# A minibinder against an archaeal lipoate–protein ligase

The starting design is a largely helical minibinder of 83 residues with a short strand at its interface. Its target is an archaeal lipoate–protein ligase, possibly just one domain of the enzyme. All structures here are computed, and every effect on binding is estimated from those models rather than measured.

Target: MKNIKEVNGYSVGEIKASKYLRVVLRKKDDNVIEDIKIIGDFFAFPESAVDSLEDDLKGKTLEEALNIVEGYDVIFTGITKEDLKNAIKQAFKGGKNL

Starting design: QPVSIEDLLAEARALLRENPGASSAMDTLREGVELLAAGVRISLRVDPEDDEEAALQARWYAVLRENPGEITPEIRAEFAALQ

Folding the sequences together gives this model.
């Protein structure tokens, strides 16, 4: 089981590969992303892609969020879209049953 | 506080001397230097409020982004040599 913790209503999903990846999110009504930050010591291309992705994930359910990530126009160094999807799943589990 | 790439190198060397475990931050610095030297427009996803290492990475990246003309072959070699 990956490290999952909850602080001040935020849930954390974390994956360590060649870089670290930490997803911090707040859920609304246990099934919708209210706020999300995608953090780590990796780079992303294009420059604005992760900020846009964070905005586009707001208001989404887990299933919708995973579909958005899979199709998003973004390239990461040191992590993969699968790593990101797994970190989001972990963060969703950390609060309440999904 | 660094306003130039030379200032950044001095800060990175000092941090590494005091905190040898900061080698992963130095790997990130080296990677960012090479990507920026190649003209790739990227974002670094650290949270500068996490800790001193994250704040350093955010600051050095900002300096590098604002000064791409200062990323000379000599500067690239100095970043590659960081331990």
């Amino acid at each position: 089981m990956k490290n999952i913790k909850e602080v001040n209503g935020y849930s954390v999903g974390e994956i360590k590969a060649s870089k670290y990846l930490r997803v911090v999110l707040r859920k609304k009504d246990d099934n919708v992303i209210e706020d999300i930050k995608i953090i780590g010591d990796f780079f992303a291309f294009p420059e604005s892609a992760v900020d846009s992705l964070e905005d586009d994930l707001k208001g989404k359910t887990l299933e919708e969020a995973l579909n958005i990530v899979e199709g998003y126009d973004v390239i990461f160094t040191g992590i993969t879209k699968e790593d990101l999807k797994n970190a989001i799943k972990q963060a969703f589990k950390g609060g309440k049953n999904l | 506080q660094p306003v130039s790439i030379e200032d950044l190198l001095a800060e990175a060397r000092a941090l590494l001397r005091e905190n040898p475990g900061a080698s992963s931050a130095m790997d990130t610095l080296r990677e960012g230097v090479e990507l920026l030297a190649a003209g790739v427009r990227i974002s670094l996803r650290v949270d500068p409020e996490d800790d001193e290492e994250a704040a350093l990475q955010a600051r050095w990246y900002a300096v590098l982004r604002e000064n791409p003309g200062e990323i000379t072959p000599e500067i690239r070699a100095e970043f590659a040599a960081l331990q």

The binder's strand, S43 to R45, pairs with the target's backbone around G40, F42 and A44. Binder R45 also reaches the acidic D51 and E54 on a target helix. The binder's second and third helices help cover target F43, and the loop before its strand meets target F45 and E47. Each step mutates the working design, the best binder so far, and is compared with it.

## The loops flanking the strand

Step 1 combines R41K and D47E, and the predicted effect is strongly negative. In the starting design, binder R41 forms a backbone hydrogen bond and a salt bridge with target E47, while binder D47 rests against target I39. Both mutations preserve charge, yet the variant cannot be placed reliably on the target, so its contacts offer no explanation.

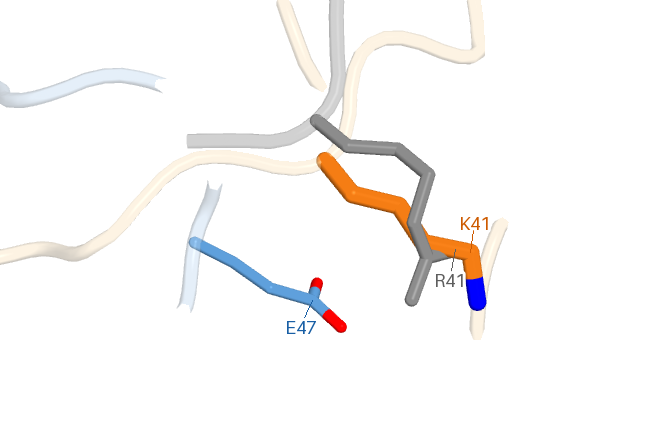
R41K beside target E47, with the old side chain in gray, the new one in orange and target residues in blue. These views use one predicted model apiece and draw its polar contacts as dashes; some don't hold up in repeat predictions, and the text doesn't count them.

Step 2 pairs R41K with I42V and is predicted to boost binding. Binder K41 keeps the backbone bond to target E47 but loses the salt bridge. Where binder I42 met only target F43, the smaller valine also lies against target A44 and F45, perhaps letting the loop settle closer. Both mutations enter the working design. Since R41K is tolerated here, D47E becomes the likelier culprit in step 1.

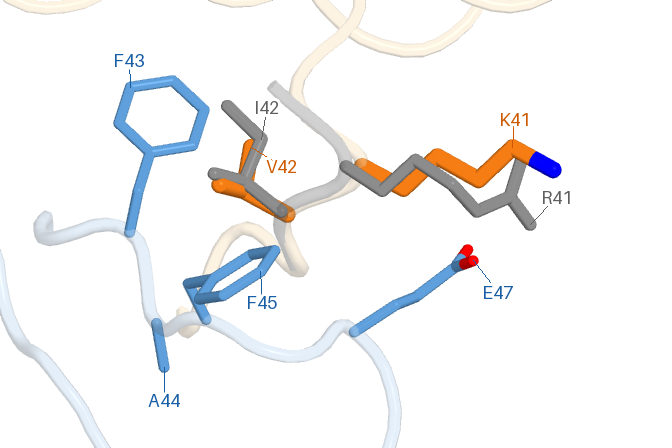
I42V and R41K with target F43, A44, F45 and E47.

With V40I in step 3, the modelled interaction gets stronger. Both the old and new side chains touch target F45, and isoleucine's extra carbon plausibly covers more of that aromatic ring. The mutation is kept.

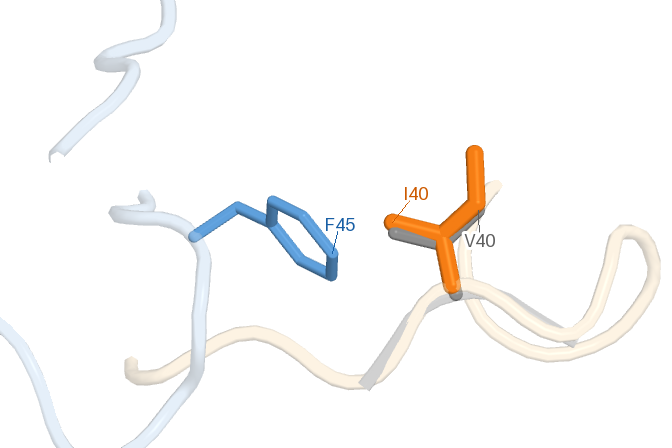
V40I next to target F45.

## The helices and the edges of the interface

Step 4 introduces D27E and D51S, and the variant ranks worse. In the binder's second helix, the longer E27 just grazes target K19, while binder loop position 51 has no lasting contact before or after. Binder R45 loses touch with target I39, but these small shifts do not clearly explain the decline. Neither mutation is kept.

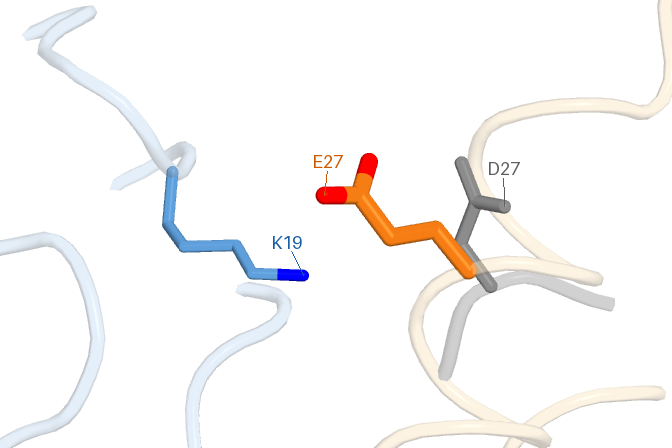
D27E near target K19.

Step 5, Q57K in the third helix, leaves predicted binding about the same. The glutamine only brushed target D41, whereas lysine lies against it and forms a salt bridge. Binder R45 gains hydrogen bonds to the backbone of target I38 and D41 but leaves target I39, and binder V46 loses its backbone bond to target G40. Gains and losses may cancel, and the working design stays as it is.

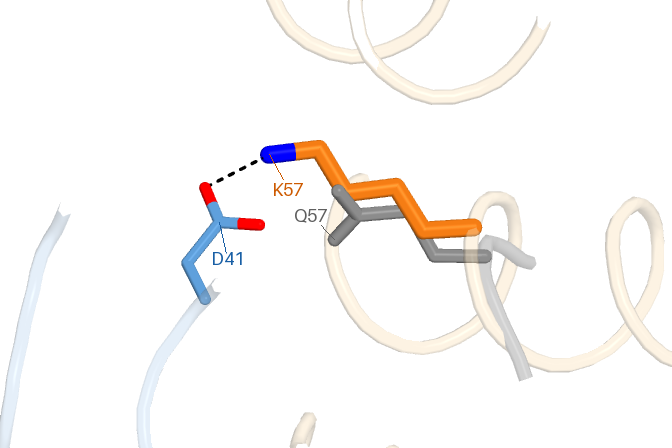
Q57K beside target D41.

Step 6 combines D27E, Q57K and P68A, giving a design that the model finds more likely to bind. Binder K57 again pairs with target D41, with the same rearrangement along the strand. Neither binder E27 nor A68 holds a target contact, so the contacts do not explain the advantage over step 5. Replacing proline might steady the third helix, but that mutation is not tested alone. All three are carried forward.

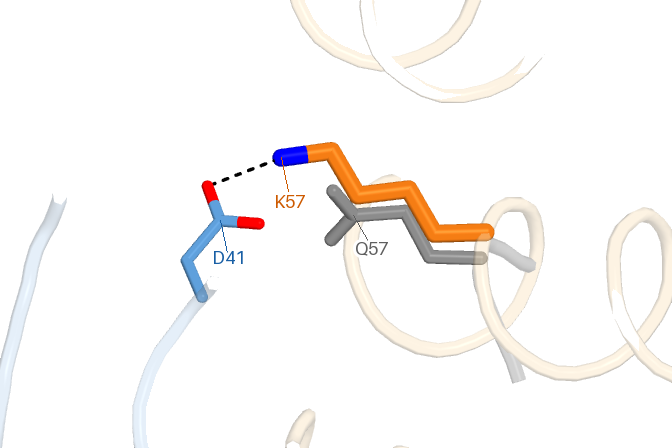
Q57K with target D41.

Step 7, T28I in the second helix, is predicted to diminish binding. Isoleucine touches target F43 just as threonine does. Binder E27 gains a salt bridge to target K19, but binder R45 loses its backbone bond to target D41, and binder D47 loses a salt bridge to target R22. The bulkier side chain may nudge the binder out of position, and T28 stays.

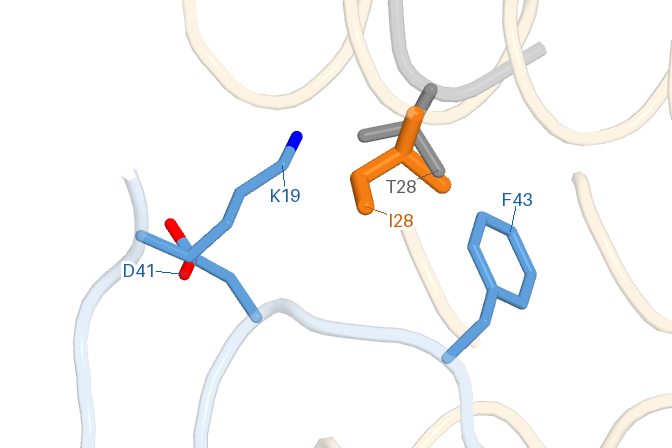
T28I among target K19, D41 and F43.

## The strand and its neighbours

Step 8 makes L44F and R45K in the strand, and the variant ranks far worse. Binder F44 adds target D41 to leucine's contact with target F43. Binder K45 keeps the salt bridge to target D51 but loses the one to E54, along with hydrogen bonds to the backbone of target I38, D41 and F42. Lysine has arginine's charge without its broad, branched tip, which may matter here, although the phenylalanine could share the blame.

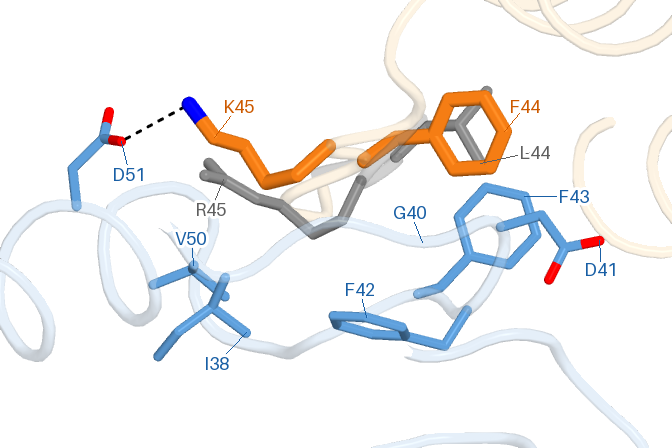
R45K and L44F with target I38, G40, D41, F42, F43, V50 and D51.

For R45M, D50S and K57N in step 9, the predicted effect is sharply negative, and no dependable bound arrangement emerges. Each mutation removes a charged partner: binder R45 pairs with target D51 and E54, binder D50 with target R22, and binder K57 with target D41. Their separate costs are unknown.

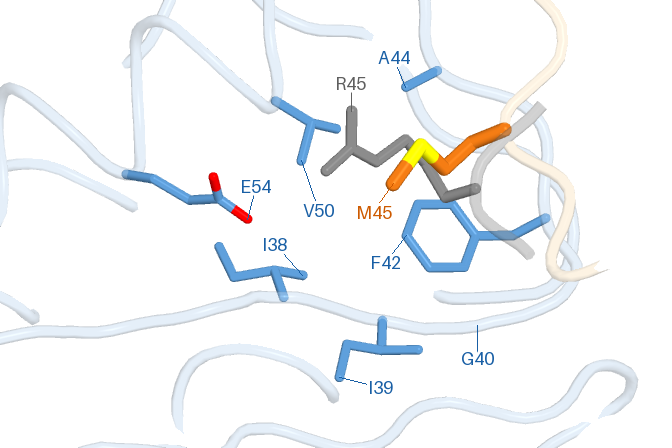
R45M with target I38, I39, G40, F42, A44, V50 and E54.

Step 10 brings E31D, R45A and D50P, and by the model the variant is much less likely to bind. Its position on the target is uncertain. Alanine cannot reach the acidic target helix, proline cannot form a salt bridge with target R22, and aspartate shortens the binder's reach toward target K19. Any of these could contribute.

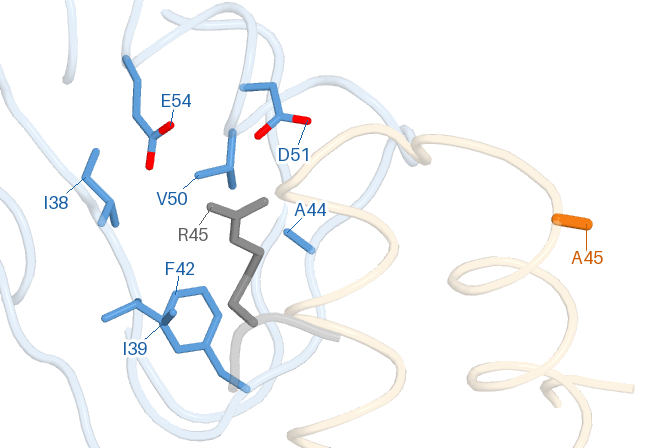
R45A, with the variant laid onto the earlier design's pose, among target I38, I39, F42, A44, V50, D51 and E54.

In step 11, E31D and R45K make the modelled interaction weaker. Binder D31 loses glutamate's salt bridge to target K19 and only skims target F43, although binder E27 now pairs with that lysine. As in step 8, binder K45 reaches target D51 but not E54 and retains less of the backbone pairing. This again suggests that positive charge alone cannot replace arginine.

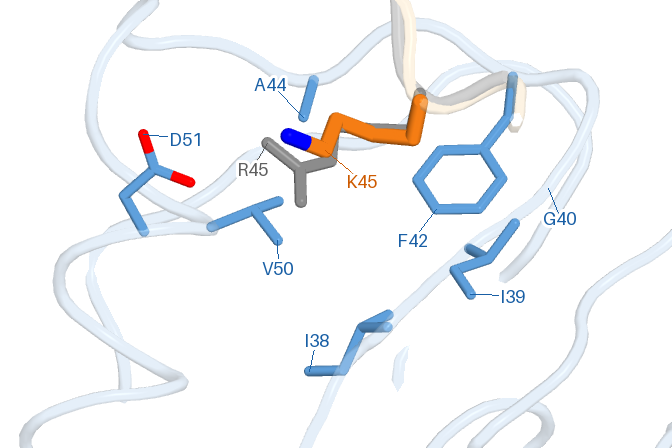
R45K with target I38, I39, G40, F42, A44, V50 and D51.

Step 12, L44R, is predicted to diminish binding greatly. The arginine still touches target F43 and adds a salt bridge to target D41. However, binder R45 loses its backbone bonds to target D41 and F42, and binder E31 trades its salt bridge with target K19 for a hydrogen bond to target T77. Like phenylalanine in step 8, a larger residue here may disturb the strand pairing. The working design is still that of step 6.

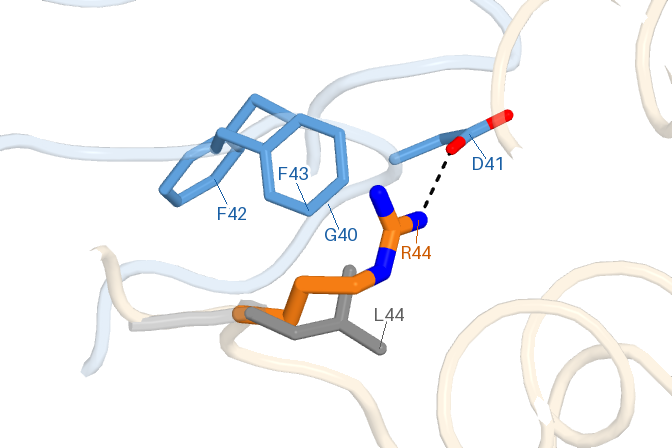
L44R with target G40, D41, F42 and F43.

## Around target K19, F43 and E47

Step 13 combines E31K, I40V and Y61R and ranks much worse, with no trustworthy model of the complex. E31K puts a positive charge where the binder faced target K19, I40V undoes step 3, and Y61R replaces an aromatic neighbour of target F43 with a charged one. Each is a plausible liability, but they cannot be separated.

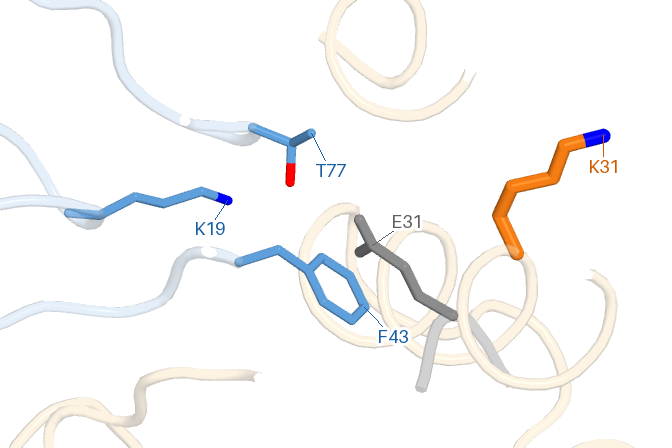
E31K near target K19, F43 and T77.

The predicted effect of step 14, with E31R, K41E and R65W, is negative. Binder R31 stays against target F43 but loses the salt bridge to target K19. Binder E41 keeps the backbone bond to target E47 while placing a like charge nearby, and binder W65 touches that glutamate without arginine's salt bridge. Poorer charge matching probably accounts for the decline.

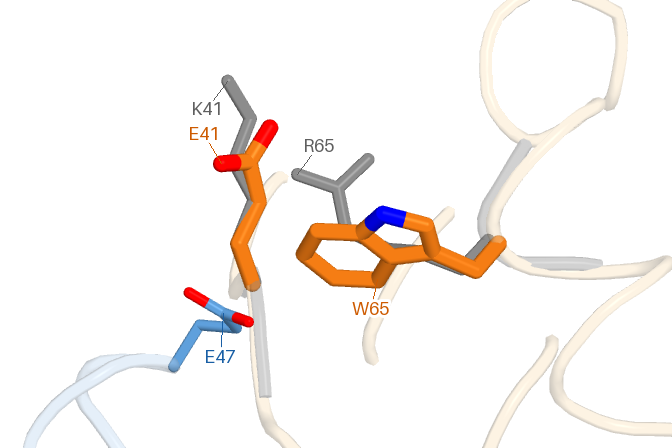
K41E and R65W around target E47.

## The strand and the aromatic patch

With G32A and R45M in step 15, the model finds the binder less likely to bind. Alanine in the second helix firms up glycine's faint contact with target F43. Binder M45 preserves the strand pairing and the contacts with target F42 and V50, but loses the salt bridges to target D51 and E54 and the hydrogen bond to target I38. This suggests that arginine's polar tip matters as well as its hydrocarbon stem.

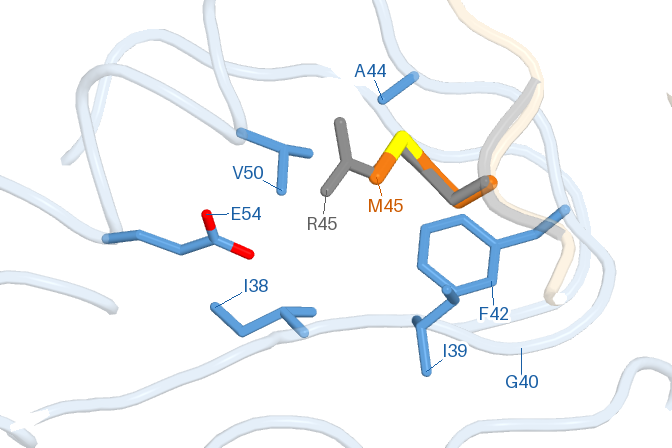
R45M amid target I38, I39, G40, F42, A44, V50 and E54.

Step 16 makes S24Y, E31W and R45V, and the modelled interaction gets much weaker. Binder Y24 loses serine's light touch on target D41. Binder W31 meets target F43 but cannot form the salt bridge to target K19, which binder E27 takes up. Binder V45 keeps the strand pairing and touches target I39, F42 and V50, yet offers nothing to the acidic helix. The added hydrophobic bulk apparently cannot repay the lost polar contacts.

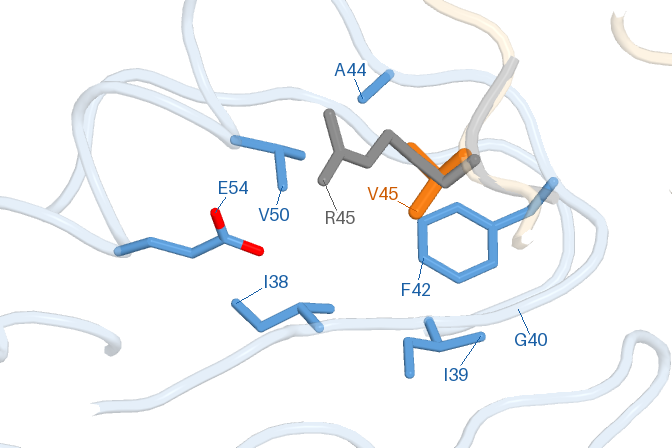
R45V with target I38, I39, G40, F42, A44, V50 and E54.

V42Y, in step 17, has a strongly negative predicted effect, and the binder no longer docks convincingly. Valine fits against target F43, A44 and F45, and tyrosine is probably too large for that space. This agrees with step 2, where the favored variant has the smaller residue.

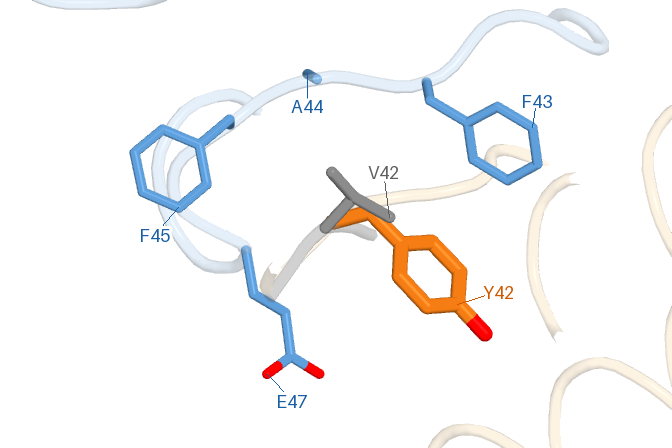
V42Y with target F43, A44, F45 and E47.

Step 18 joins L44V, R45M and R65E and ranks far worse, again without a reliable bound structure. Valine shortens the binder side chain facing target F43, methionine removes the charge serving target D51 and E54, and glutamate could repel target E47. No single cause can be assigned.

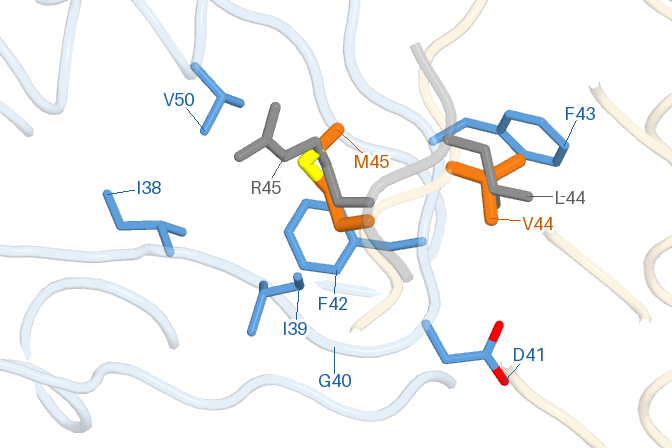
R45M and L44V, with the variant laid onto the earlier design's pose, among target I38, I39, G40, D41, F42, F43 and V50.

## What the target wants

The best design overall comes from step 6 and carries D27E, V40I, R41K, I42V, Q57K and P68A. It ranks far better than the start, and its interface is predicted with confidence.

Final design: QPVSIEDLLAEARALLRENPGASSAMETLREGVELLAAGIKVSLRVDPEDDEEAALKARWYAVLRENAGEITPEIRAEFAALQ

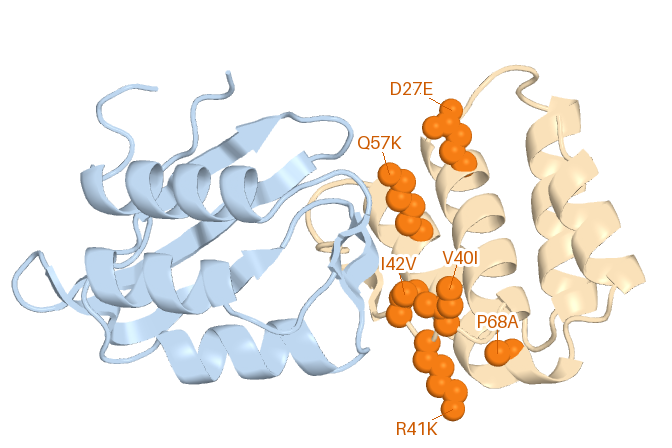
The whole final complex, with the target in pale blue, the binder in pale orange and side chains that differ from the start as orange spheres.

The predictions favor a binder strand paired with the target backbone from G40 to A44, with arginine at binder position 45 lying along target F42 and V50 and reaching target D51 and E54. Every variant replacing that arginine ranks worse, though each carries other mutations too.

Around target F43 and F45, the models prefer closely fitted hydrophobic side chains: isoleucine at binder position 40, valine at 42 and leucine at 44, supported by binder T28, L35 and Y61. At the rim, the best design matches charges, with binder E31 facing target K19, binder D47 and D50 facing target R22, binder K57 facing target D41, and binder R65 facing target E47.

The predictions argue against extra bulk at binder positions 28, 42 and 44, and against combinations that remove or reverse those charges. A new salt bridge brings no expected gain here when the strand pairing suffers for it.